# Mutating a minibinder against a Toxocara canis protein

The target is the AMP-binding enzyme C-terminal domain-containing protein from Toxocara canis.

Target sequence, possibly a single domain: MIKVNGLQVAPTELEDLLMTHSNIADAAVIGLADEHFGQVPTAFVVLKDPNGKDSLPEDIEEYVKGKLP

Starting binder: MKAKERIGKLLKEYRKLQGIPQSKGGLGPEVTDPNDEDMKELRKIFKKINKKAKSDKEAEKLMEKNEDKIEKIIERKIEKKLNQ

In silico complex, binder last:
């Protein structure tokens, strides 16, 4: 389990959520140990179209935050 | 030091070389090149671990089992960046 936006979420749940985005072709999420936060999520994303919708990292993060409870 | 910590330090080093800012507690997404075979392999390994692990303890063990492979990929990426 990793913590995103104050919620405990499984990496596979975040991967599945990212794959619901129409411009994301592939996604992998990993929780890595951090001195301050315990575990910090990191996502590696492949876009279908690099010039398409939500191509910037901050756009992707906002998409995920909007879909979490 | 656990495998996730060692891998995390290497990834942090690699992201610094790329000029990628540190995440501030969010997801921290990195957009990767679909033709980058090293990144493709790395994603495959992480997704496989995530599918198999039923607990945080099992996830750590699976990361440790794959640590040498993961680190070699990241080290190769760091080396390529330094030698541009």

All structures and binding changes here are computed predictions, not measurements.

## G28D

Binder G28, in the strand, only grazes target P41, T42, A43 and E61. Taken on its own, G28D is predicted to favor binding, and this variant becomes the parent for further mutations.

D28 forms backbone hydrogen bonds with target P41 and A43. These do not use the carboxylate, so aspartate may simply help the strand settle in this particular background.

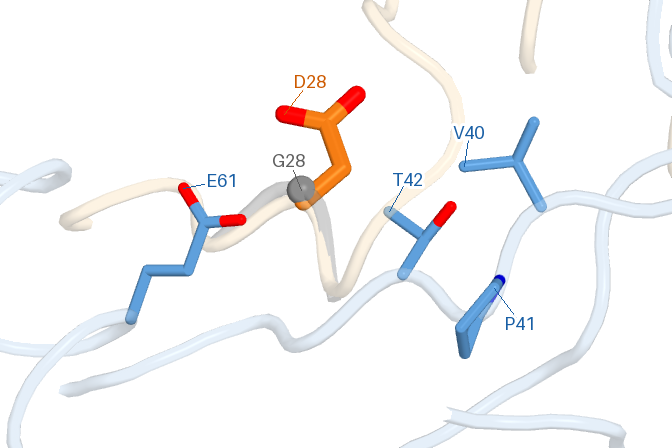
G28D beside target V40, P41, T42 and E61, with the old residue gray, the new one orange and the target blue. These views use one predicted model apiece and draw its polar contacts as dashes; some don't hold up in repeat predictions, and the text doesn't count them.

## E5R, L11M, R15L and P34L

In the parent, E5 has no steady contact, L11 rests on target L32 and F44, R15 skims that patch, and P34 meets target V46. Predicted affinity falls far below the parent's.

M11 and L34 keep the old contacts, R5 gains little, and L15 loses touch. These small shifts do not explain so large a drop.

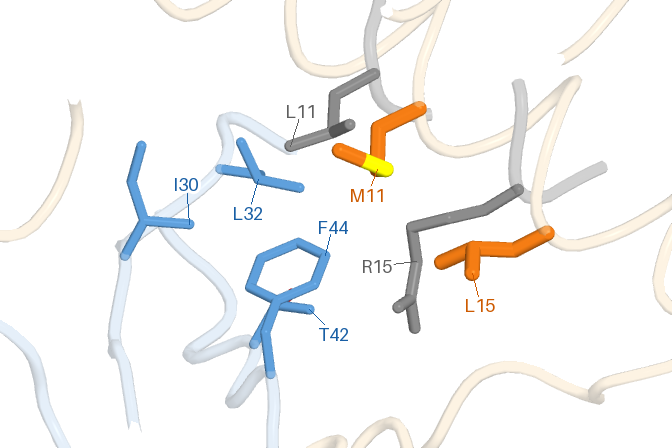
L11M and R15L near target I30, L32, T42 and F44.

## R15H, Q22S and K47V

Binder R15 and Q22 hardly reach the target, whereas K47 forms a salt bridge with target D26. Together the mutations are a large predicted setback.

H15 and S22 make no steady contact, and V47 retains only target A28. Losing the charge pair is a likely cause, though it is not isolated.

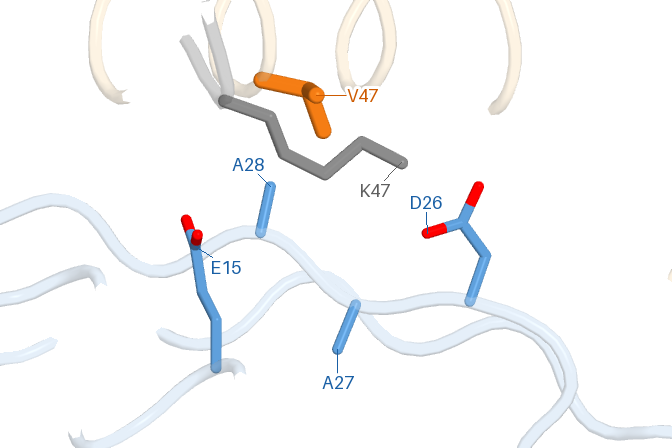
K47V near target E15, D26, A27 and A28.

## E30N, V31I and T32I

Binder E30 and T32 hydrogen-bond to the target strand spanning A43 to V45, while V31 touches target L47. Under this variant, interaction is expected to be disfavored.

N30 adds a hydrogen bond and both isoleucines pack more widely. However, I32 lacks the hydroxyl that bonded to the backbone of target V45, a loss that may outweigh those gains.

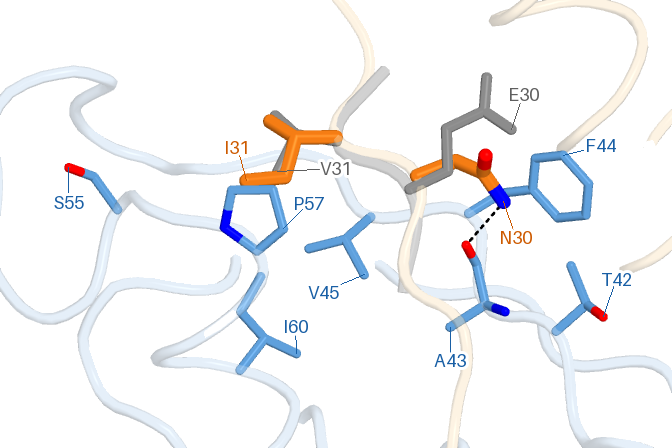
V31I and E30N with target A43, F44, V45, P57 and I60.

## R15Y, E30F, V31F and R43G

Binder R15 is peripheral, E30 pairs with the target strand, and V31 meets target L47. Binder R43 forms a salt bridge with target D26 and lies across A28, F44 and V46. This set sharply weakens modelled affinity.

The backbone pairing at position 30 and the R43 salt bridge both disappear. The phenylalanines may be too bulky for the strand to seat.

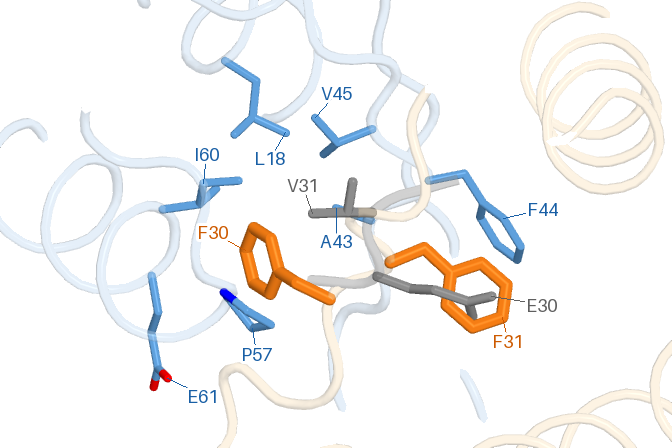
V31F and E30F with target A43, F44, V45 and I60.

## P29V

Binder P29 sits against P57, I60 and E61 on a target helix. With valine, the predicted hold is neither noticeably tighter nor looser, so the parent stays.

V29 touches the same residues, suggesting that either small nonpolar side chain fits.

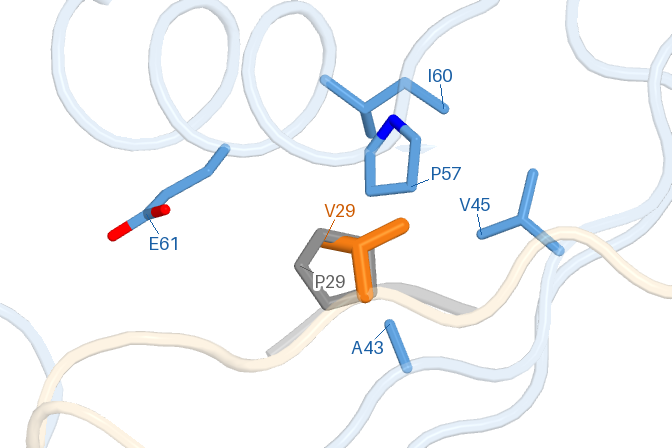
P29V facing target P57, I60 and E61.

## D28N, P29V, E30Q and T32V

Binder D28, E30 and T32 pair with the target strand, and P29 faces the target helix. Taken together, these mutations appear to disfavor binding in the model.

Backbone pairing survives, but V32 loses the side-chain hydrogen bond to target V45. The parallel with T32I suggests that the hydroxyl matters, although neither variant tests it alone.

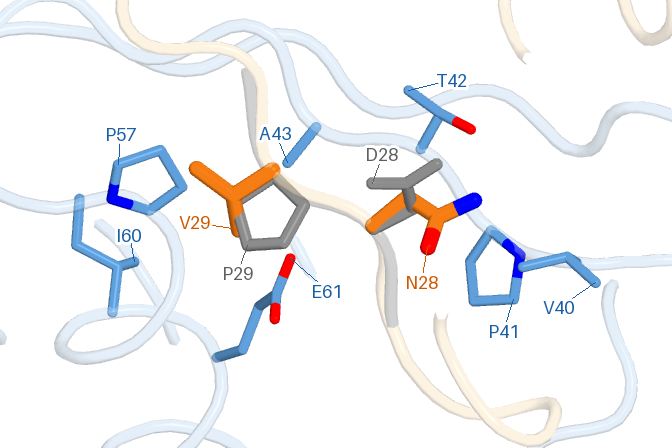
P29V and D28N with target P41, T42, A43, P57 and E61.

## L11M, P29V, E30N and V31I

Binder L11 covers target L32 and F44, while P29, E30 and V31 contact the target's helix, strand and L47, respectively. Predicted affinity improves over the parent, and all four mutations carry forward.

I31 extends to target L56, P57 and I60, and N30 adds a bond to the backbone of target A43. M11 and V29 keep similar partners. E30N and V31I previously fared worse alongside T32I, so their extra contacts may pay off when T32 is retained.

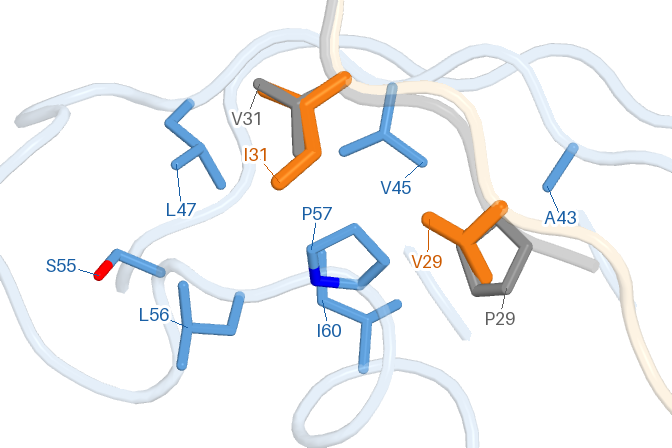
V31I and P29V with target L47, L56, P57 and I60.

## M11L, K24R, D28N and I31V

Binder M11 lies on target L32 and F44, K24 brushes target F37, D28 pairs with the target strand, and I31 fills the patch beside target L47. The computed result is a major setback.

V31 gives up target L56 and I60, and L11 trades target L32 for T42, while R24 and N28 change little. Poorer hydrophobic packing is a plausible cause.

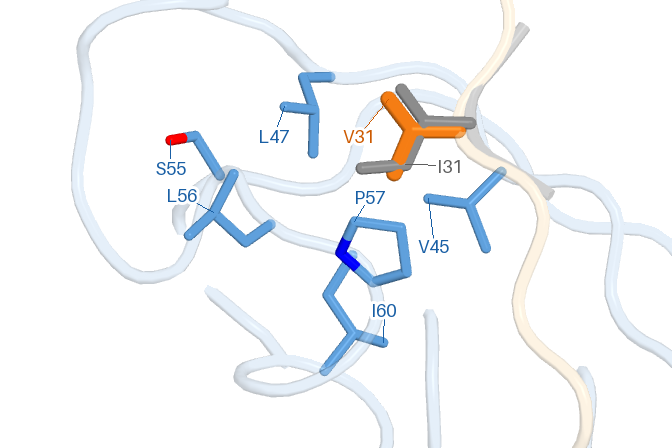
I31V beside target L47, L56, P57 and I60.

## M11V, G26A, L27E and F46Y

In the binder's loop, G26 makes glancing contact and L27 nestles against target P41, E61 and V64. Binder M11 and F46 both touch target F44. With these mutations, binding is predicted to be strongly disfavored.

V11 and Y46 keep their partners and A26 stays marginal, but E27 retains only target V64. A carboxylate probably suits this largely nonpolar site poorly, especially beside target E61.

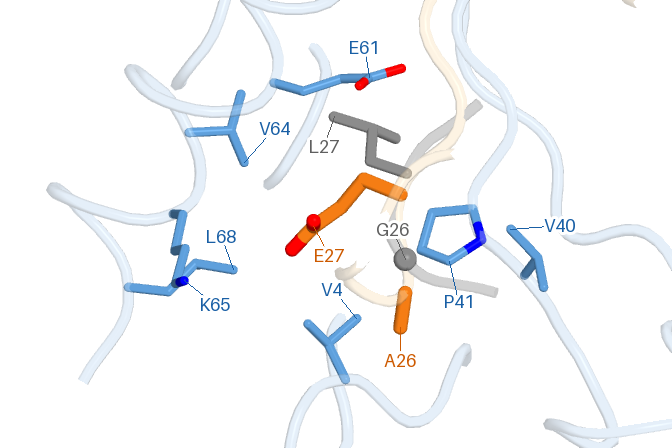
L27E and G26A near target V40, P41, E61 and V64.

## I7F, L27F and F46D

Binder I7 touches target L32, L27 sits by target P41 and V64, and F46 covers target I30 and F44. The combination greatly weakens predicted affinity.

F7 keeps its partner and F27 gains some, but D46 abandons the hydrophobic patch and lies near target E15. Lost packing and charge repulsion could both contribute.

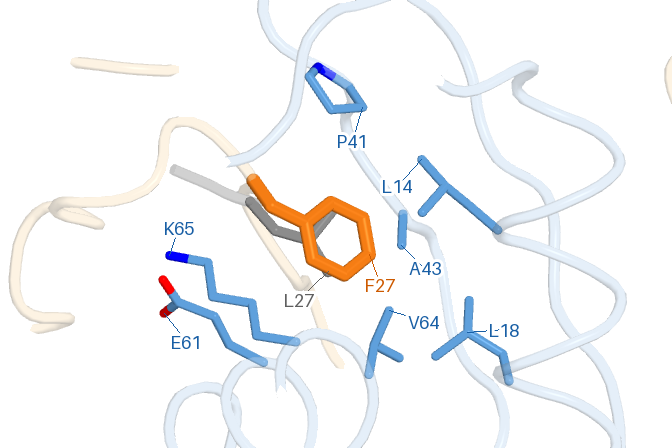
L27F among target L14, P41, A43, E61 and V64.

## K2S, I20L and K61L

Binder K2 and I20, in loops, and K61, in the third helix, have no steady target contacts. The modelled hold becomes tighter, and this variant is the new parent.

L20 now reaches target P57, while S2 and L61 stay off the interface. The added nonpolar contact may help, as may a new hydrogen bond from binder K4 to target Q39, but no single mutation can be credited.

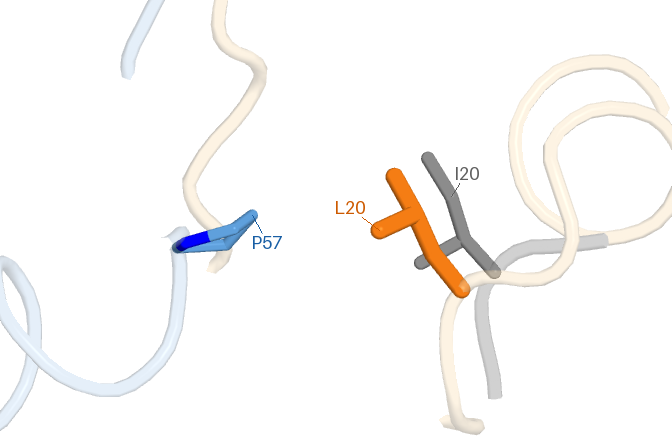
I20L beside target P57.

## L27Y

Binder L27 now rests on target P41, A43 and V64. On its own, L27Y is predicted to disfavor binding.

Y27 reaches additional target residues, including V4, L14 and K65, but loses A43, and the bond from binder K4 to target Q39 disappears. The larger, more polar ring probably fits less well despite touching more.

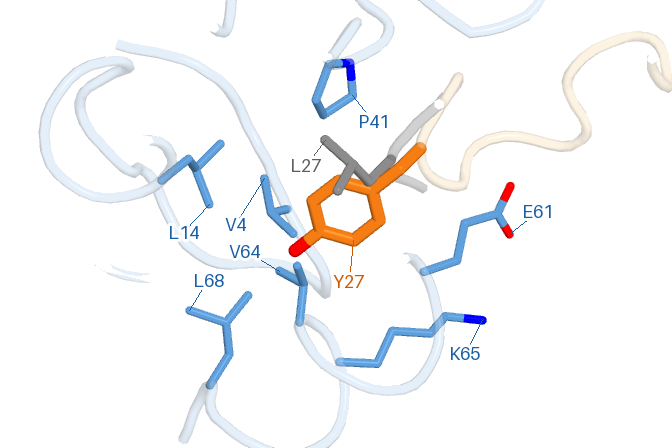
L27Y among target V4, L14, P41, V64 and K65.

## D28G

Binder D28 leans on target V40 and T42 and pairs with P41 and A43. On reverting to glycine, predicted affinity is about retained, and the parent keeps D28.

G28 preserves the backbone bonds. Perhaps the mutations acquired since G28D now hold the strand in place without aspartate.

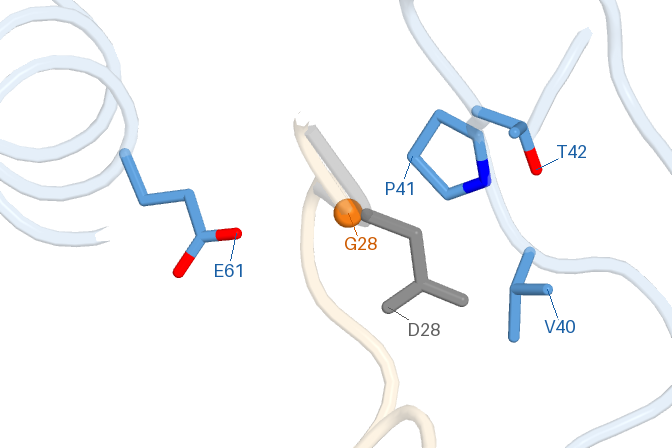
D28G beside target V40, P41, T42 and E61.

## L27R, D28N and M39A

Binder L27 occupies its nonpolar site, D28 pairs with the target strand, and M39 grazes target F44. Overall, the prediction is a severe setback.

N28 keeps its contacts and A39 loses a marginal one. R27 forfeits leucine's packing and approaches the positive target K65, making it the likeliest culprit.

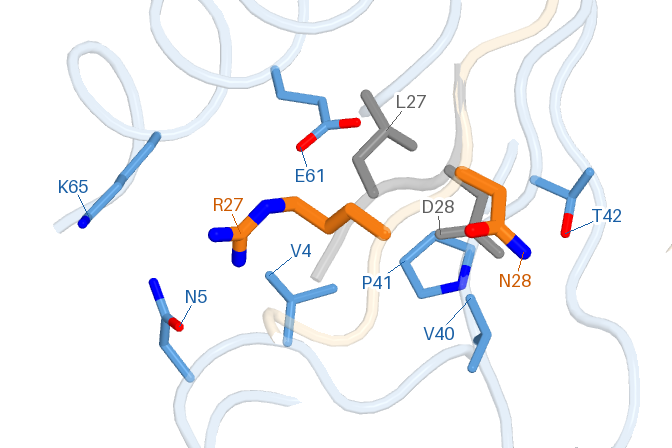
L27R and D28N near target V40, P41, T42 and K65.

## K24R, L27F and F46L

Binder K24 skims target F37, L27 meets target P41, A43 and V64, and F46 covers target I30 and F44. Under this variant, interaction is expected to be disfavored.

R24 gains a salt bridge with target E61, F27 adds target L18, and L46 adds target A28. The contacts do not explain the decline, though shape at positions 27 or 46 may matter.

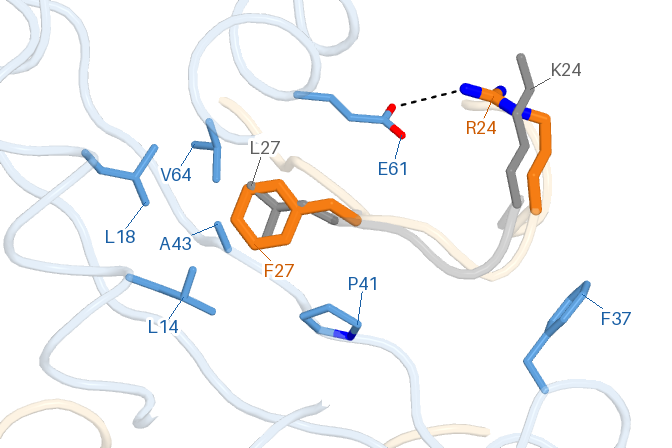
L27F and K24R with target L18, F37, P41, E61 and V64.

## I7F, M11Y, S23Y and P34V

Binder I7 and M11 share target L32, S23 brushes target F37 and V40, and P34 touches target V46. These mutations weaken computed affinity.

Both tyrosines add packing, and F7 and V34 keep their partners, but binder K4 loses its hydrogen bonds to target A33 and Q39. The added bulk may displace the first helix.

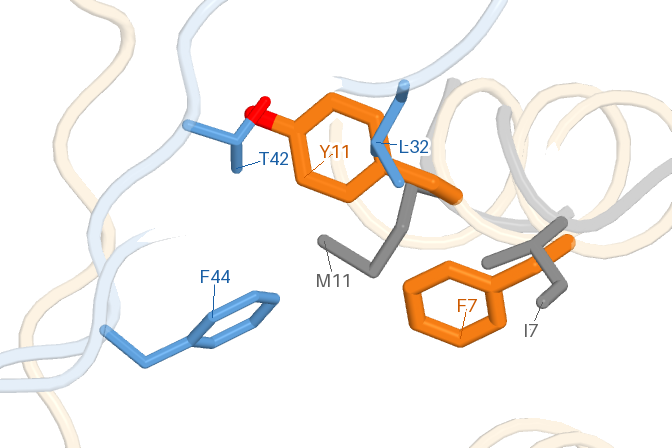
M11Y and I7F against target L32, T42 and F44.

## The resulting design and what the target wants

The best design is the parent obtained with K2S, I20L and K61L, which also carries L11M, G28D, P29V, E30N and V31I. It is predicted to bind far better than the starting binder, with a confidently modelled interface.

Final sequence: MSAKERIGKLMKEYRKLQGLPQSKGGLDVNITDPNDEDMKELRKIFKKINKKAKSDKEAELLMEKNEDKIEKIIERKIEKKLNQ

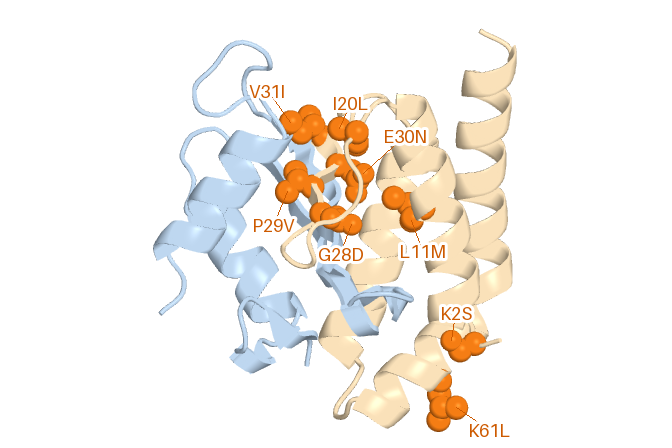
The final complex, with the target pale blue, the binder pale orange and side chains that differ from the start as orange spheres.

The predictions favor a binder strand, positions 28 to 32, paired with the backbone of target P41, A43 and V45. Position 28 accepts aspartate or glycine in the final background, and 29 takes proline or valine. The best combination has asparagine at 30 and threonine at 32 for side-chain hydrogen bonds, with isoleucine at 31 for hydrophobic packing.

Around that strand, the model prefers leucine at binder position 27. Evidence from combined mutations also supports nonpolar M11, L20 and F46 against target L32, P57 and F44, and positive R43 and K47 against target D26.

The predictions argue against charged or aromatic residues at binder position 27, bulky rings in the strand or at 7 and 11, an acid at 46, and removing the T32 hydroxyl or either salt bridge to target D26.